The target is an RNA-binding protein from Peptococcus.

Target sequence: MTVLTKKQIKGLRKMAQTTKGTVQVGKSGVTDGTLINLNEALLAHELVKVTVLKNSTDAIGDIAEALADASEAVLVQVIGRQIVLYKQNPDKPFIELADL

Starting antibody Fv, with the heavy and light chains each numbered sequentially: VH: EVQLVESGGGLVQPGGSLRLSCAASGFTFDYRSMNWVRQAPGKGLEWVSYINWDGNEIYYADSVKGRFTISRDNAKNSLYLQMNSLRAEDTAVYYCARIRYPPGYFPVAHLFGYWGQGTLVTVSS VL: DIVMTQSPLSLPVTPGEPASISCRSSQSLLSSDGNNYLDWYLQKPGQSPQLLIYLASNRASGVPDRFSGSGSGTDFTLKISRVEAEDVGVYYCMQSLEPYTFGQGTRLEIK

Modelled complex:
């Protein structure tokens, strides 16, 4: 699991402002399908925004913590119904942490 | 990996005050809810308080409500418990604890998967 | 508050034999989602508590399969099919349906 400095997290939050949501959590909550989609997105993009749809009955904070634990990703930000996660691609990292 | 280290315990007289701290490391503290759980000597566990990640959702056990205040400083990766008007029955080892969500779990449950080593508070005349 | 009651409070066991611990709640822990919000923790001597079983019957990662949980509603059971020396400690049930409440604990000892 990657441990980020406070500065690196703030840099990732800035990048997340222009990140489009590519993973959704709906009525069924955090499912195996959700985690497969999230892990694929984290490998492809490293910084991923998850949208919790209005039909979800679970608390946003609980979903955010569950996604971070299950994907072994860093929970970067929660704003409204948007959850931002980061996981460095172990083979081909994209985001230069030193530049954050 | 995940480490939680409590401090600030000690001996205090009834009616006194004490502030406990919990230093967190090995994870991004900013977006993790935190809890205090206590255990009186030779007795069972009792949940004490909960605080969500930004401090805007806080809960207390009835036994401590109005006397204890949970808080956090995300810049310092620290959780606090301010204990006022202490009573003999508050004598306990105090643990900070973090929830862990197991993979593939549906719906989401609050499981105390990470615990500190505890700090002893003794309230005695 | 939901009251959690465990029995027995003390459980001496011969190594290799089974053990069973009961937990009863003052209200049903069965939620509308079909899950029972009942968890089991073990506190070994001198250690902090560790999670064993969640949602009545699911083993936490690394927990041996000799541990099993069962029950629904208000009555729950933790079973150890064959007690080992390392299983010594205090076992707690906890409800997680409404702010957390622990049972008073069951001390398992080797006799």
């Amino acid at each position: 699991m990657t441990v980020l400095t406070k500065k690196q997290i703030k840099g990732l939050r800035k990048m997340a402002q222009t990140t489009k949501g590519t993973v959704q959590v709906g009525k069924s909550g955090v499912t195996d399908g959700t985690l497969i989609n999230l892990n694929e997105a984290l490998l492809a993009h490293e910084l991923v925004k998850v949208t919790v749809l209005k039909n979800s009955t679970d608390a946003i904070g609980d979903i955010a913590e569950a996604l971070a634990d299950a994907s072994e990703a860093v929970l970067v930000q929660v704003i409204g119904r948007q959850i931002v996660l980061y996981k460095q691609n172990p083979d081909k990292p994209f985001i230069e942490l030193a530049d954050l | 990996e995940v480490q939680l280290v409590e401090s600030g315990g000690g001996l205090v007289q009834p009616g006194g005050s004490l502030r406990l701290s919990c230093a967190a490391s090995g994870f991004t503290f900013d977006y993790r809810s935190m809890n205090w759980v206590r255990q009186a000597p030779g007795k069972g566990l009792e949940w004490v308080s909960y605080i969500n990640w930004d401090g805007n959702e806080i809960y207390y056990a009835d036994s401590v409500k109005g006397r204890f205040t949970i808080s956090r400083d995300n810049a310092k990766n620290s959780l606090y418990l301010q204990m006022n008007s202490l009573r003999a029955e508050d004598t306990a080892v105090y643990y900070c604890a973090r929830i862990r969500y197991p993979p593939g779990y549906f719906p989401v449950a609050h499981l105390f998967g990470y615990w500190g080593q505890g700090t002893l508070v003794t309230v005695s005349s | 508050d939901i009251v959690m009651t465990q029995s027995p409070l003390s459980l001496p066991v011969t190594p290799g034999e089974p053990a069973s611990i009961s937990c009863r709640s003052s209200q049903s822990l069965l939620s509308s989602d079909g899950n029972n919000y009942l968890d089991w923790y073990l506190q070994k001597p001198g250690q902090s508590p560790q999670l064993l079983i969640y949602l009545a019957s699911n083993r936490a990662s690394g927990v041996p399969d000799r541990f099993s949980g069962s029950g629904s509603g208000t009555d729950f059971t933790l079973k150890i099919s064959r007690v080992e020396a390392e299983d010594v400690g205090v076992y707690y049930c906890m409800q997680s349906l409404e702010p957390y409440t622990f049972g008073q604990g069951t001390r398992l000892e080797i006799k």

All structures and outcomes described here are predictions from a structural model, and none has been checked by experiment.

What happens on changing heavy Tyr31 to Asn, in CDR-H1?

Result: Predicted binding is weaker, so the starting design remains the current lead. Heavy Tyr31 lies against target Arg13 and the strand from Leu75 to Val78, whereas the Asn variant cannot be placed reliably on the target. A small polar amide is probably a poor partner for this largely nonpolar stretch.

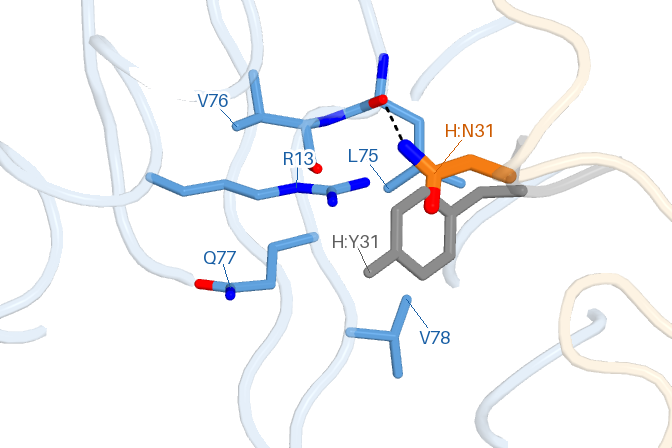
Heavy Tyr31 to Asn, with the old side chain in gray, the new one in orange, and target Arg13 and Leu75 to Val78 in blue. In every panel, a dashed line is a polar contact in that particular model; only those that persist from model to model count as bonds in the text.

What about heavy Tyr101 to Phe together with heavy Phe106 to Tyr, both in CDR-H3?

Result: Predicted binding is about the same, and neither swap is kept. Heavy Phe101 lacks the hydroxyl that hydrogen bonds to target Asp62, but it rests along the helix at Asp62, Glu65, Ala66 and Asp69 and keeps the backbone hydrogen bond to Asp69. Heavy Tyr106 gives up the contact with target Val30. Neither lost interaction appears essential.

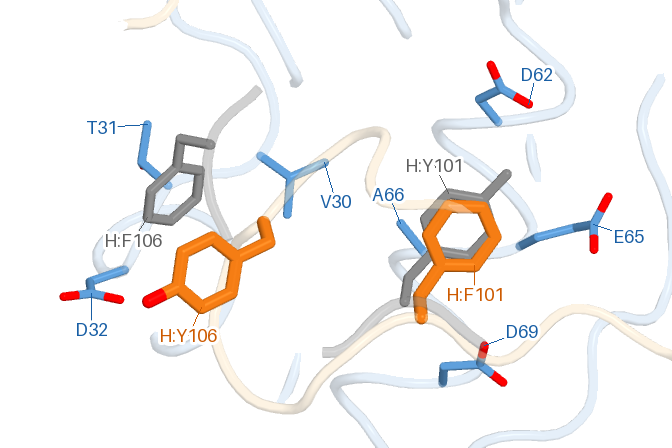
Heavy Tyr101 to Phe and Phe106 to Tyr, with target Val30, Asp62, Glu65, Ala66 and Asp69.

How does the design respond to heavy Arg32 to Val in CDR-H1 and heavy Arg100 to Tyr in CDR-H3?

Result: The pair is predicted to destabilize the complex greatly and is dropped. Heavy Arg32 lies against target Glu65 and forms a salt bridge with Asp69, which heavy Arg100 only grazes. The variant has no dependable binding geometry. Removing two positive charges beside an acidic helix is a likely cause, though the share of each swap is unknown.

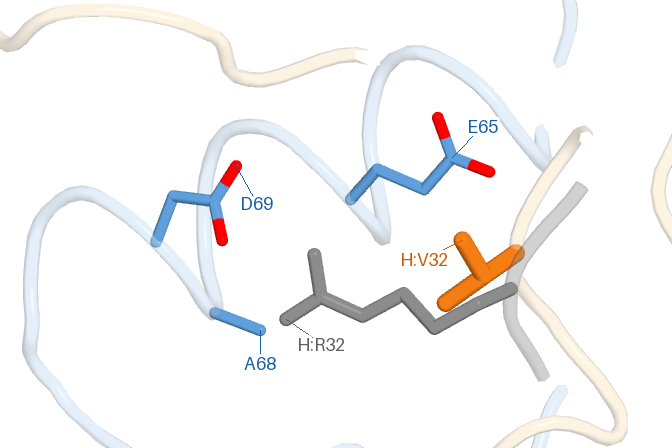
Heavy Arg32 to Val, beside target Glu65, Ala68 and Asp69.

What does heavy Phe106 to Thr do on its own?

Result: The swap is expected to make little difference, and the current lead stays. Heavy Phe106 leans on Val30 in a target loop, while the smaller Thr finds no lasting partner. This suggests that the aromatic contact contributes little.

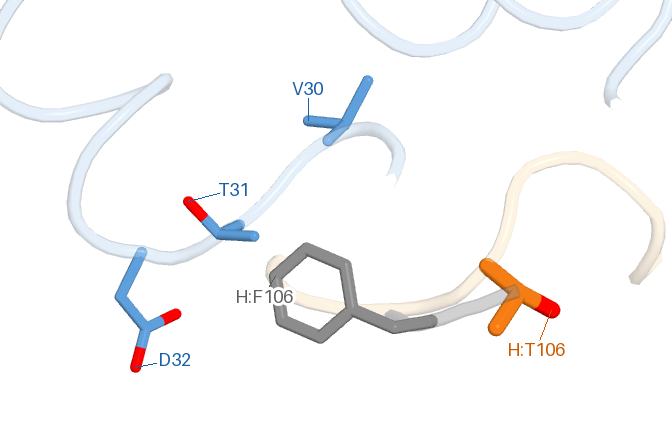
Heavy Phe106 to Thr, near target Val30, Thr31 and Asp32.

What follows from heavy Ser33 to Asp, in CDR-H1?

Result: By the model, this variant is far less likely to bind, so Ser stays. Heavy Ser33 hydrogen bonds to target Glu65 through both backbone and side chain, and with Asp the model settles on no clear complex. The swap would set one carboxylate against another, plausibly turning a hydrogen bond into repulsion.

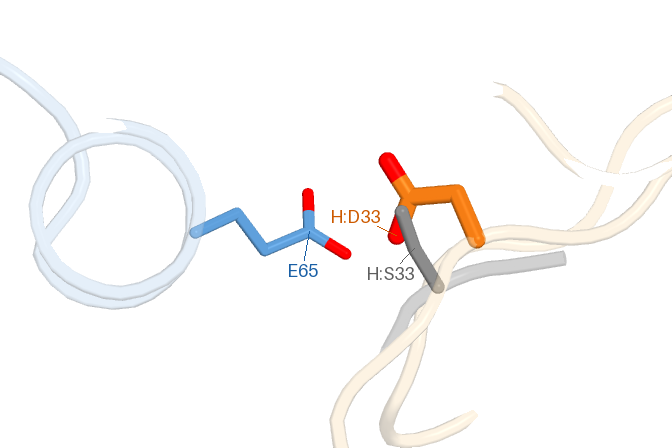
Heavy Ser33 to Asp, next to target Glu65.

And heavy Ser33 to Thr, paired with heavy Phe106 to Met?

Result: Predicted binding is essentially unchanged, and the variant is not carried forward. Thr also has a hydroxyl, and it preserves the hydrogen bonding to target Glu65. Heavy Met106 only brushes target Val30, while heavy Arg32 gains a salt bridge with target Glu65. In this setting, the extra methyl group of Thr seems tolerated.

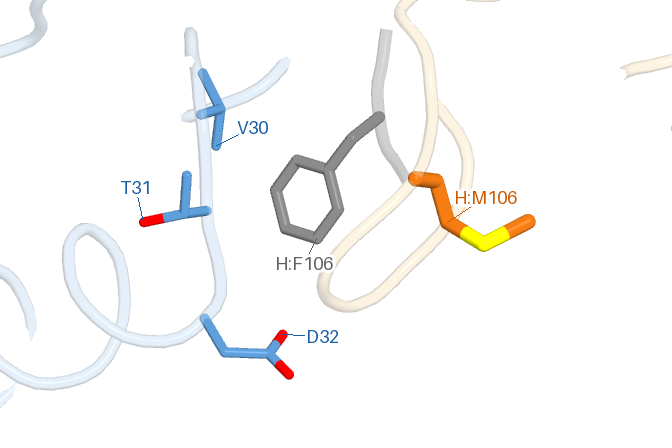
Heavy Phe106 to Met, near target Val30, Thr31 and Asp32.

What is the effect of heavy Tyr105 to Gly, in CDR-H3?

Result: This swap is expected to help, and the variant becomes the current lead. Heavy Tyr105 makes only glancing contact with target Val30. Gly lightly meets target Val30, Leu35, Ala66 and Ala70, and heavy Val108 gains packing against target Asp58. Removing a bulky ring that does little may let the loop settle closer to the target.

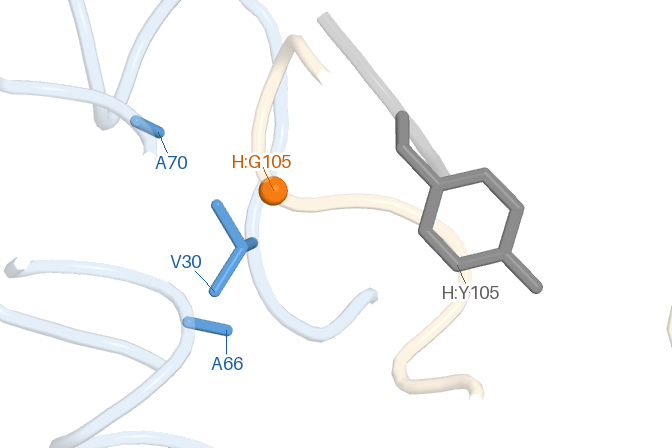
Heavy Tyr105 to Gly near target Val30, Ala66 and Ala70, with the old binder laid onto the new pose.

How does heavy Gly105 to Phe compare?

Result: Predicted binding weakens, and Gly is retained. Like the earlier Tyr, Phe just reaches target Val30. The light contacts with target Leu35, Ala66 and Ala70 disappear, as does the packing of heavy Val108 against target Asp58. Since both aromatic residues behave alike, the obstacle is probably the bulk of the ring.

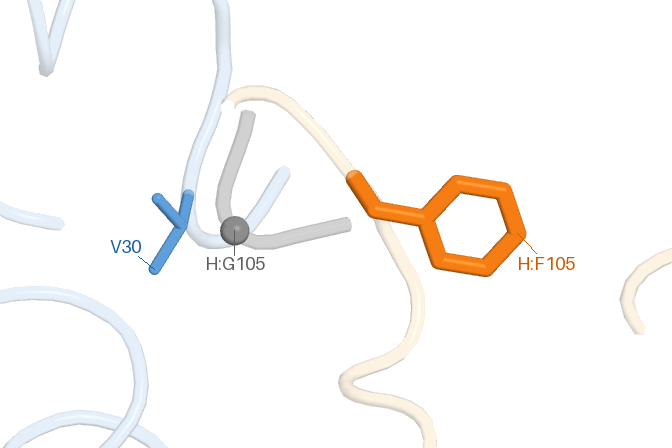
Heavy Gly105 to Phe near target Val30, with the old binder superimposed on the new pose.

What comes of heavy Arg32 to His along with heavy Arg98 to Asn, in CDR-H1 and CDR-H3?

Result: These swaps are expected to hurt badly, and both are discarded. In the current lead, heavy Arg32 forms salt bridges with target Glu65 and Asp69, and heavy Arg98 also pairs with that Asp69. The variant's placement is uncertain. Asn is neutral, His is mostly so, and both are shorter than Arg, so the pair probably lacks the charge and reach that these acids call for.

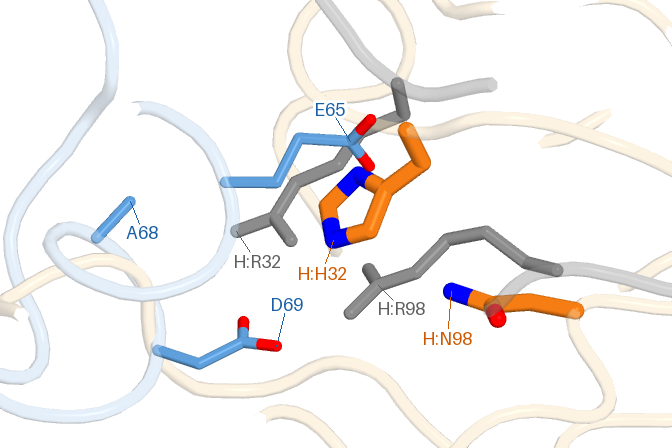
Heavy Arg32 to His and Arg98 to Asn near target Glu65, Ala68 and Asp69, with the variant laid onto the earlier design's pose.

What if heavy Tyr31 to Phe is combined with heavy Ser33 to Ile?

Result: Predicted binding is much weaker, and the current lead stands. No trustworthy complex emerges to show the new contacts. Phe retains the ring that covers target Leu75 to Val78, whereas Ile adds bulk and has no hydroxyl to offer target Glu65. Chemistry makes Ile the likelier cause, but this variant does not separate the two.

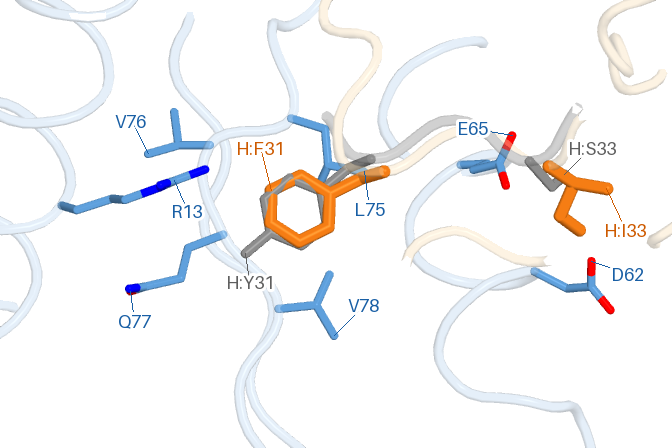
Heavy Tyr31 to Phe and Ser33 to Ile, with target Arg13, Asp62, Glu65 and Leu75 to Val78.

How do heavy Tyr31 to Pro in CDR-H1 and heavy Trp53 to Tyr in CDR-H2 fare?

Result: Together they are predicted to stabilize the complex, and both enter the current lead. Heavy Pro31 covers the same target strand, Leu75 to Val78, and heavy Tyr53 sits against target Gly61 and Val78 as Trp does. Nearby, heavy Asp30 gains a backbone hydrogen bond to target Arg13 and loses its salt bridge with target Lys6. Pro may stiffen the loop while still supplying a nonpolar surface, although the gain can be credited only to the pair.

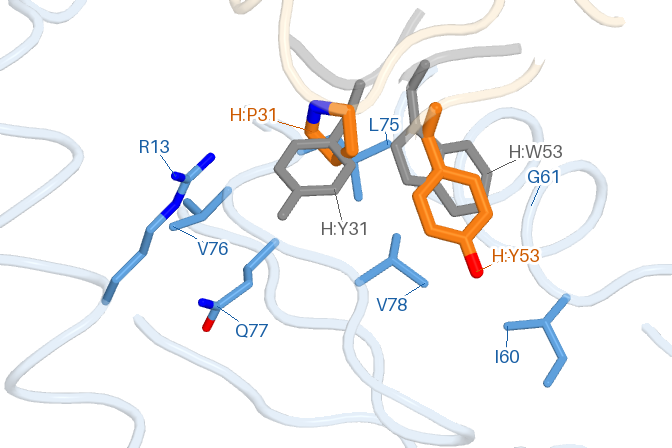
Heavy Tyr31 to Pro and Trp53 to Tyr, with target Arg13, Gly61 and Leu75 to Val78.

What happens with heavy His110 to Gly, in CDR-H3?

Result: The model makes this variant much less likely to bind, so His is kept. Heavy His110 both presses against target Asp62 and hydrogen bonds to it. Gly has no side chain for either job, and the antibody no longer docks convincingly. Loss of this anchor, perhaps with added loop flexibility, could account for the drop.

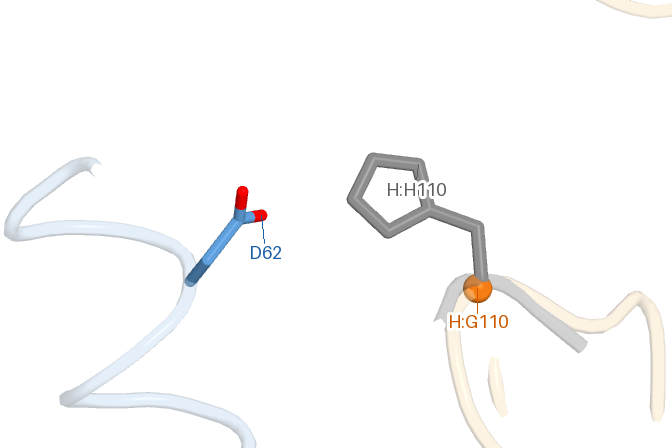
Heavy His110 to Gly beside target Asp62, with the variant overlaid on the earlier design's pose.

What about heavy Thr28 to Ser in CDR-H1, with heavy Gly105 to Ser?

Result: Predicted binding falls sharply, and neither swap is adopted. Heavy Thr28 rests on target Ile9, and heavy Gly105 skims a nonpolar patch around target Ala66. Ser removes a methyl group at the first site and adds a polar group at the second. The variant yields no reliable structure, and the old contacts do not explain so large an effect.

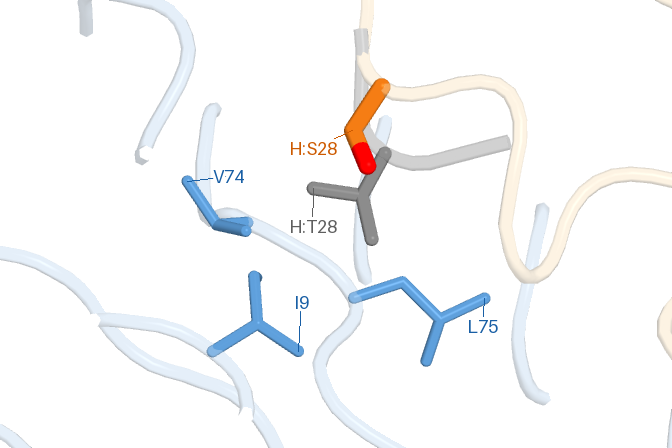
Heavy Thr28 to Ser, near target Ile9, Val74 and Leu75.

What do heavy Gly104 to Pro and heavy Gly105 to Ala do, side by side in CDR-H3?

Result: They are expected neither to help nor to hurt overall, so both glycines remain. Heavy Pro104 loses the faint contacts with target Leu35 and Ala70, while heavy Ala105 settles against target Ala66. Heavy Tyr101 also loses its hydrogen bond and packing with target Asp62. A methyl group seems to fit at heavy position 105, and the gains and losses may cancel.

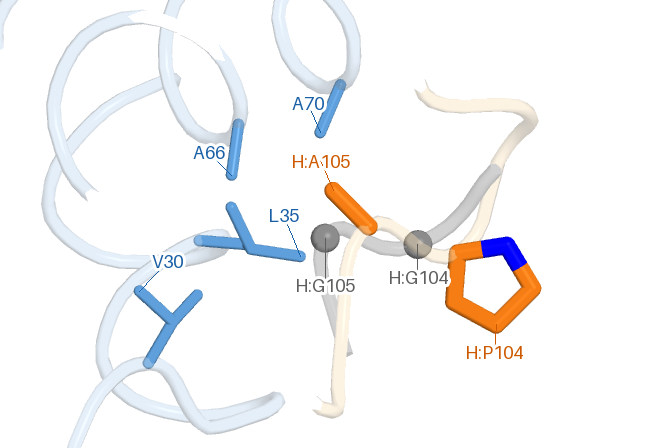
Heavy Gly104 to Pro and Gly105 to Ala, with target Val30, Leu35, Ala66 and Ala70.

How does the complex respond to heavy Arg100 to Glu and heavy Tyr101 to Glu?

Result: The swaps are predicted to destabilize it severely and are set aside. Heavy Tyr101 stretches along the target helix from Asp62 to Asp69, with heavy Arg100 at the fringe of that Asp69. The model cannot position the variant with any certainty. Two new carboxylates facing an acidic surface probably cause repulsion, compounded by the loss of the ring.

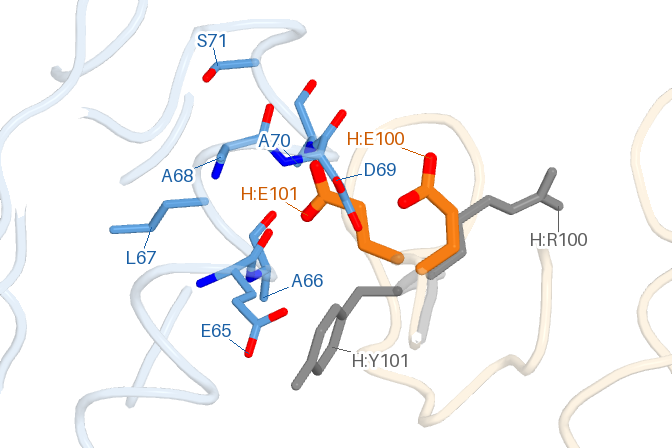
Heavy Arg100 to Glu and Tyr101 to Glu near target Glu65 to Ser71, with the variant laid onto the earlier design's pose.

What follows from heavy Thr28 to Val with heavy Tyr101 to Phe?

Result: Predicted binding is stronger, making this variant the current lead. Heavy Val28 keeps the contact with target Ile9, and heavy Phe101 keeps the helix packing and backbone hydrogen bond while giving up the hydrogen bond to target Asp62. Heavy Asp30 loses its backbone bond to target Arg13, and heavy Pro31 its packing with target Val76 and Val78, so the contacts do not explain the gain. Nonpolar Val may suit target Ile9 better than Thr does, but neither swap is tested alone.

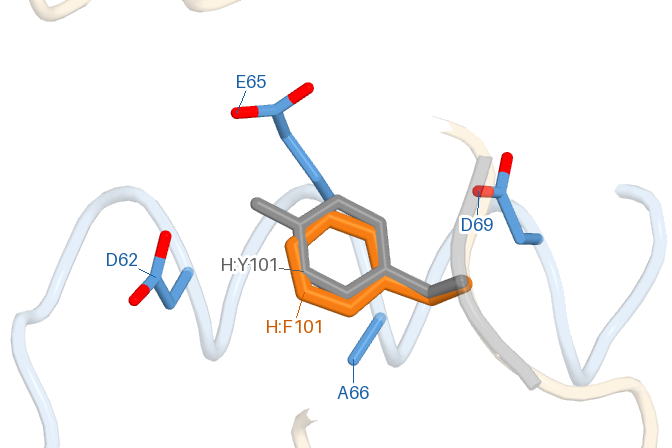
Heavy Tyr101 to Phe, with target Asp62, Glu65, Ala66 and Asp69.

What is the effect of heavy Ser33 to Thr with heavy Arg100 to Ser?

Result: This combination is expected to hurt a great deal and is not kept. Heavy Thr33 maintains the hydrogen bonds to target Glu65, and heavy Ser100, like Arg, hardly reaches target Asp69. Packing is lost between heavy Phe101 and target Asp69, and between heavy Pro31 and target Gln77. Target Lys6 trades its bond with heavy framework Ala75 for bonds with heavy Asn74 and Asp30, and heavy Val28 picks up target Val74. Since Thr33 is tolerated in an earlier variant, suspicion falls on losing heavy Arg100, whose charge may attract the acidic helix without close contact.

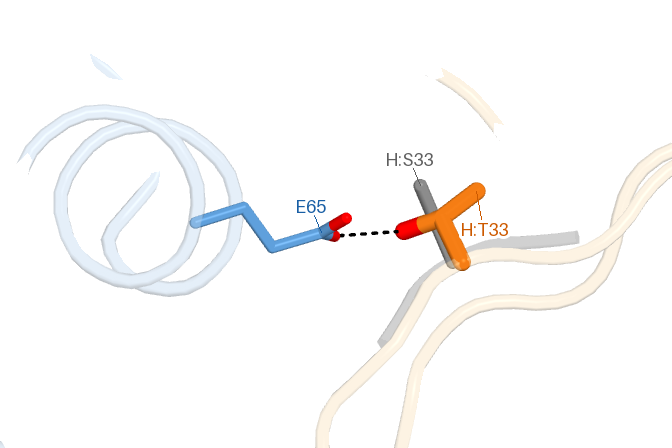
Heavy Ser33 to Thr, beside target Glu65.

And if heavy Ser33 to Thr comes with heavy His110 to Lys?

Result: By the model, the variant is less likely to bind, and the current lead is unchanged. Heavy Lys110 still lies against target Asp62, with a salt bridge replacing the hydrogen bond, but heavy Val108 loses its contact there. Heavy Thr33 keeps its hydrogen bonds and, along with heavy Ile99, gains packing with target Glu65, while heavy Phe106 meets target Ala66. Despite these additions, flexible Lys may fit the site less well than the compact His ring, though Thr33 could also contribute.

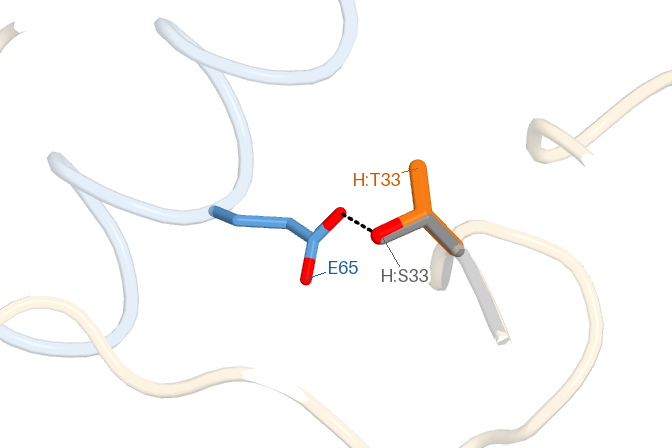
Heavy Ser33 to Thr, shown with target Glu65.

The best design overall carries heavy Thr28 to Val, Tyr31 to Pro, Trp53 to Tyr, Tyr101 to Phe and Tyr105 to Gly, with the light chain unchanged. Its predicted binding is far stronger than that of the starting design, and its interface is modelled with confidence.

Its sequence: VH: EVQLVESGGGLVQPGGSLRLSCAASGFVFDPRSMNWVRQAPGKGLEWVSYINYDGNEIYYADSVKGRFTISRDNAKNSLYLQMNSLRAEDTAVYYCARIRFPPGGFPVAHLFGYWGQGTLVTVSS VL: DIVMTQSPLSLPVTPGEPASISCRSSQSLLSSDGNNYLDWYLQKPGQSPQLLIYLASNRASGVPDRFSGSGSGTDFTLKISRVEAEDVGVYYCMQSLEPYTFGQGTRLEIK

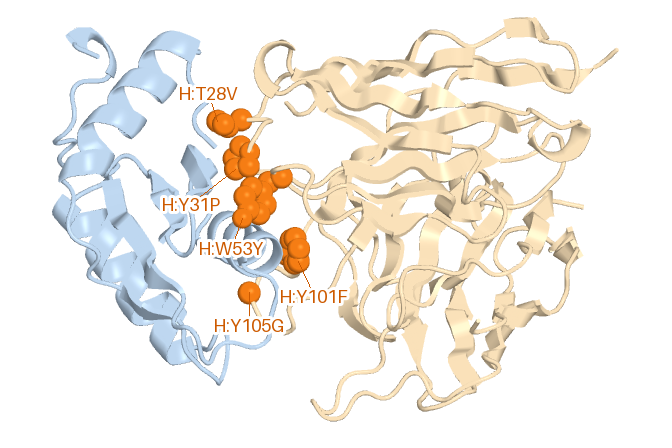
The whole final complex, with the target in pale blue, the binder in pale orange and the side chains that differ from the start as orange spheres.

What, then, does this target want from a binder?

The predictions favor a heavy chain that complements the acidic target helix bearing Asp62, Glu65 and Asp69. Heavy Arg32 and Arg98 supply salt bridges, heavy Ser33 offers a small hydroxyl to target Glu65, and heavy His110 hydrogen bonds to target Asp62. An aromatic ring at heavy position 101 lies along the helix and needs no hydroxyl. Heavy Arg100 also seems worth keeping, although it is only ever changed alongside another residue.

Around this core, the model favors compact nonpolar residues, with heavy Val28 against target Ile9 and heavy Pro31 against target Leu75 and Gln77. An aromatic heavy Tyr53 covers target Gly61 and Val78, and heavy Asp30 pairs with target Arg13. Heavy position 105 does best with Gly, or with Ala beside Pro104, while heavy position 106 accepts varied side chains.

The predictions argue against adding acids opposite the helix, stripping away the arginines that face it, removing the heavy His110 side chain, and placing Asn at heavy position 31 or an aromatic ring at heavy position 105.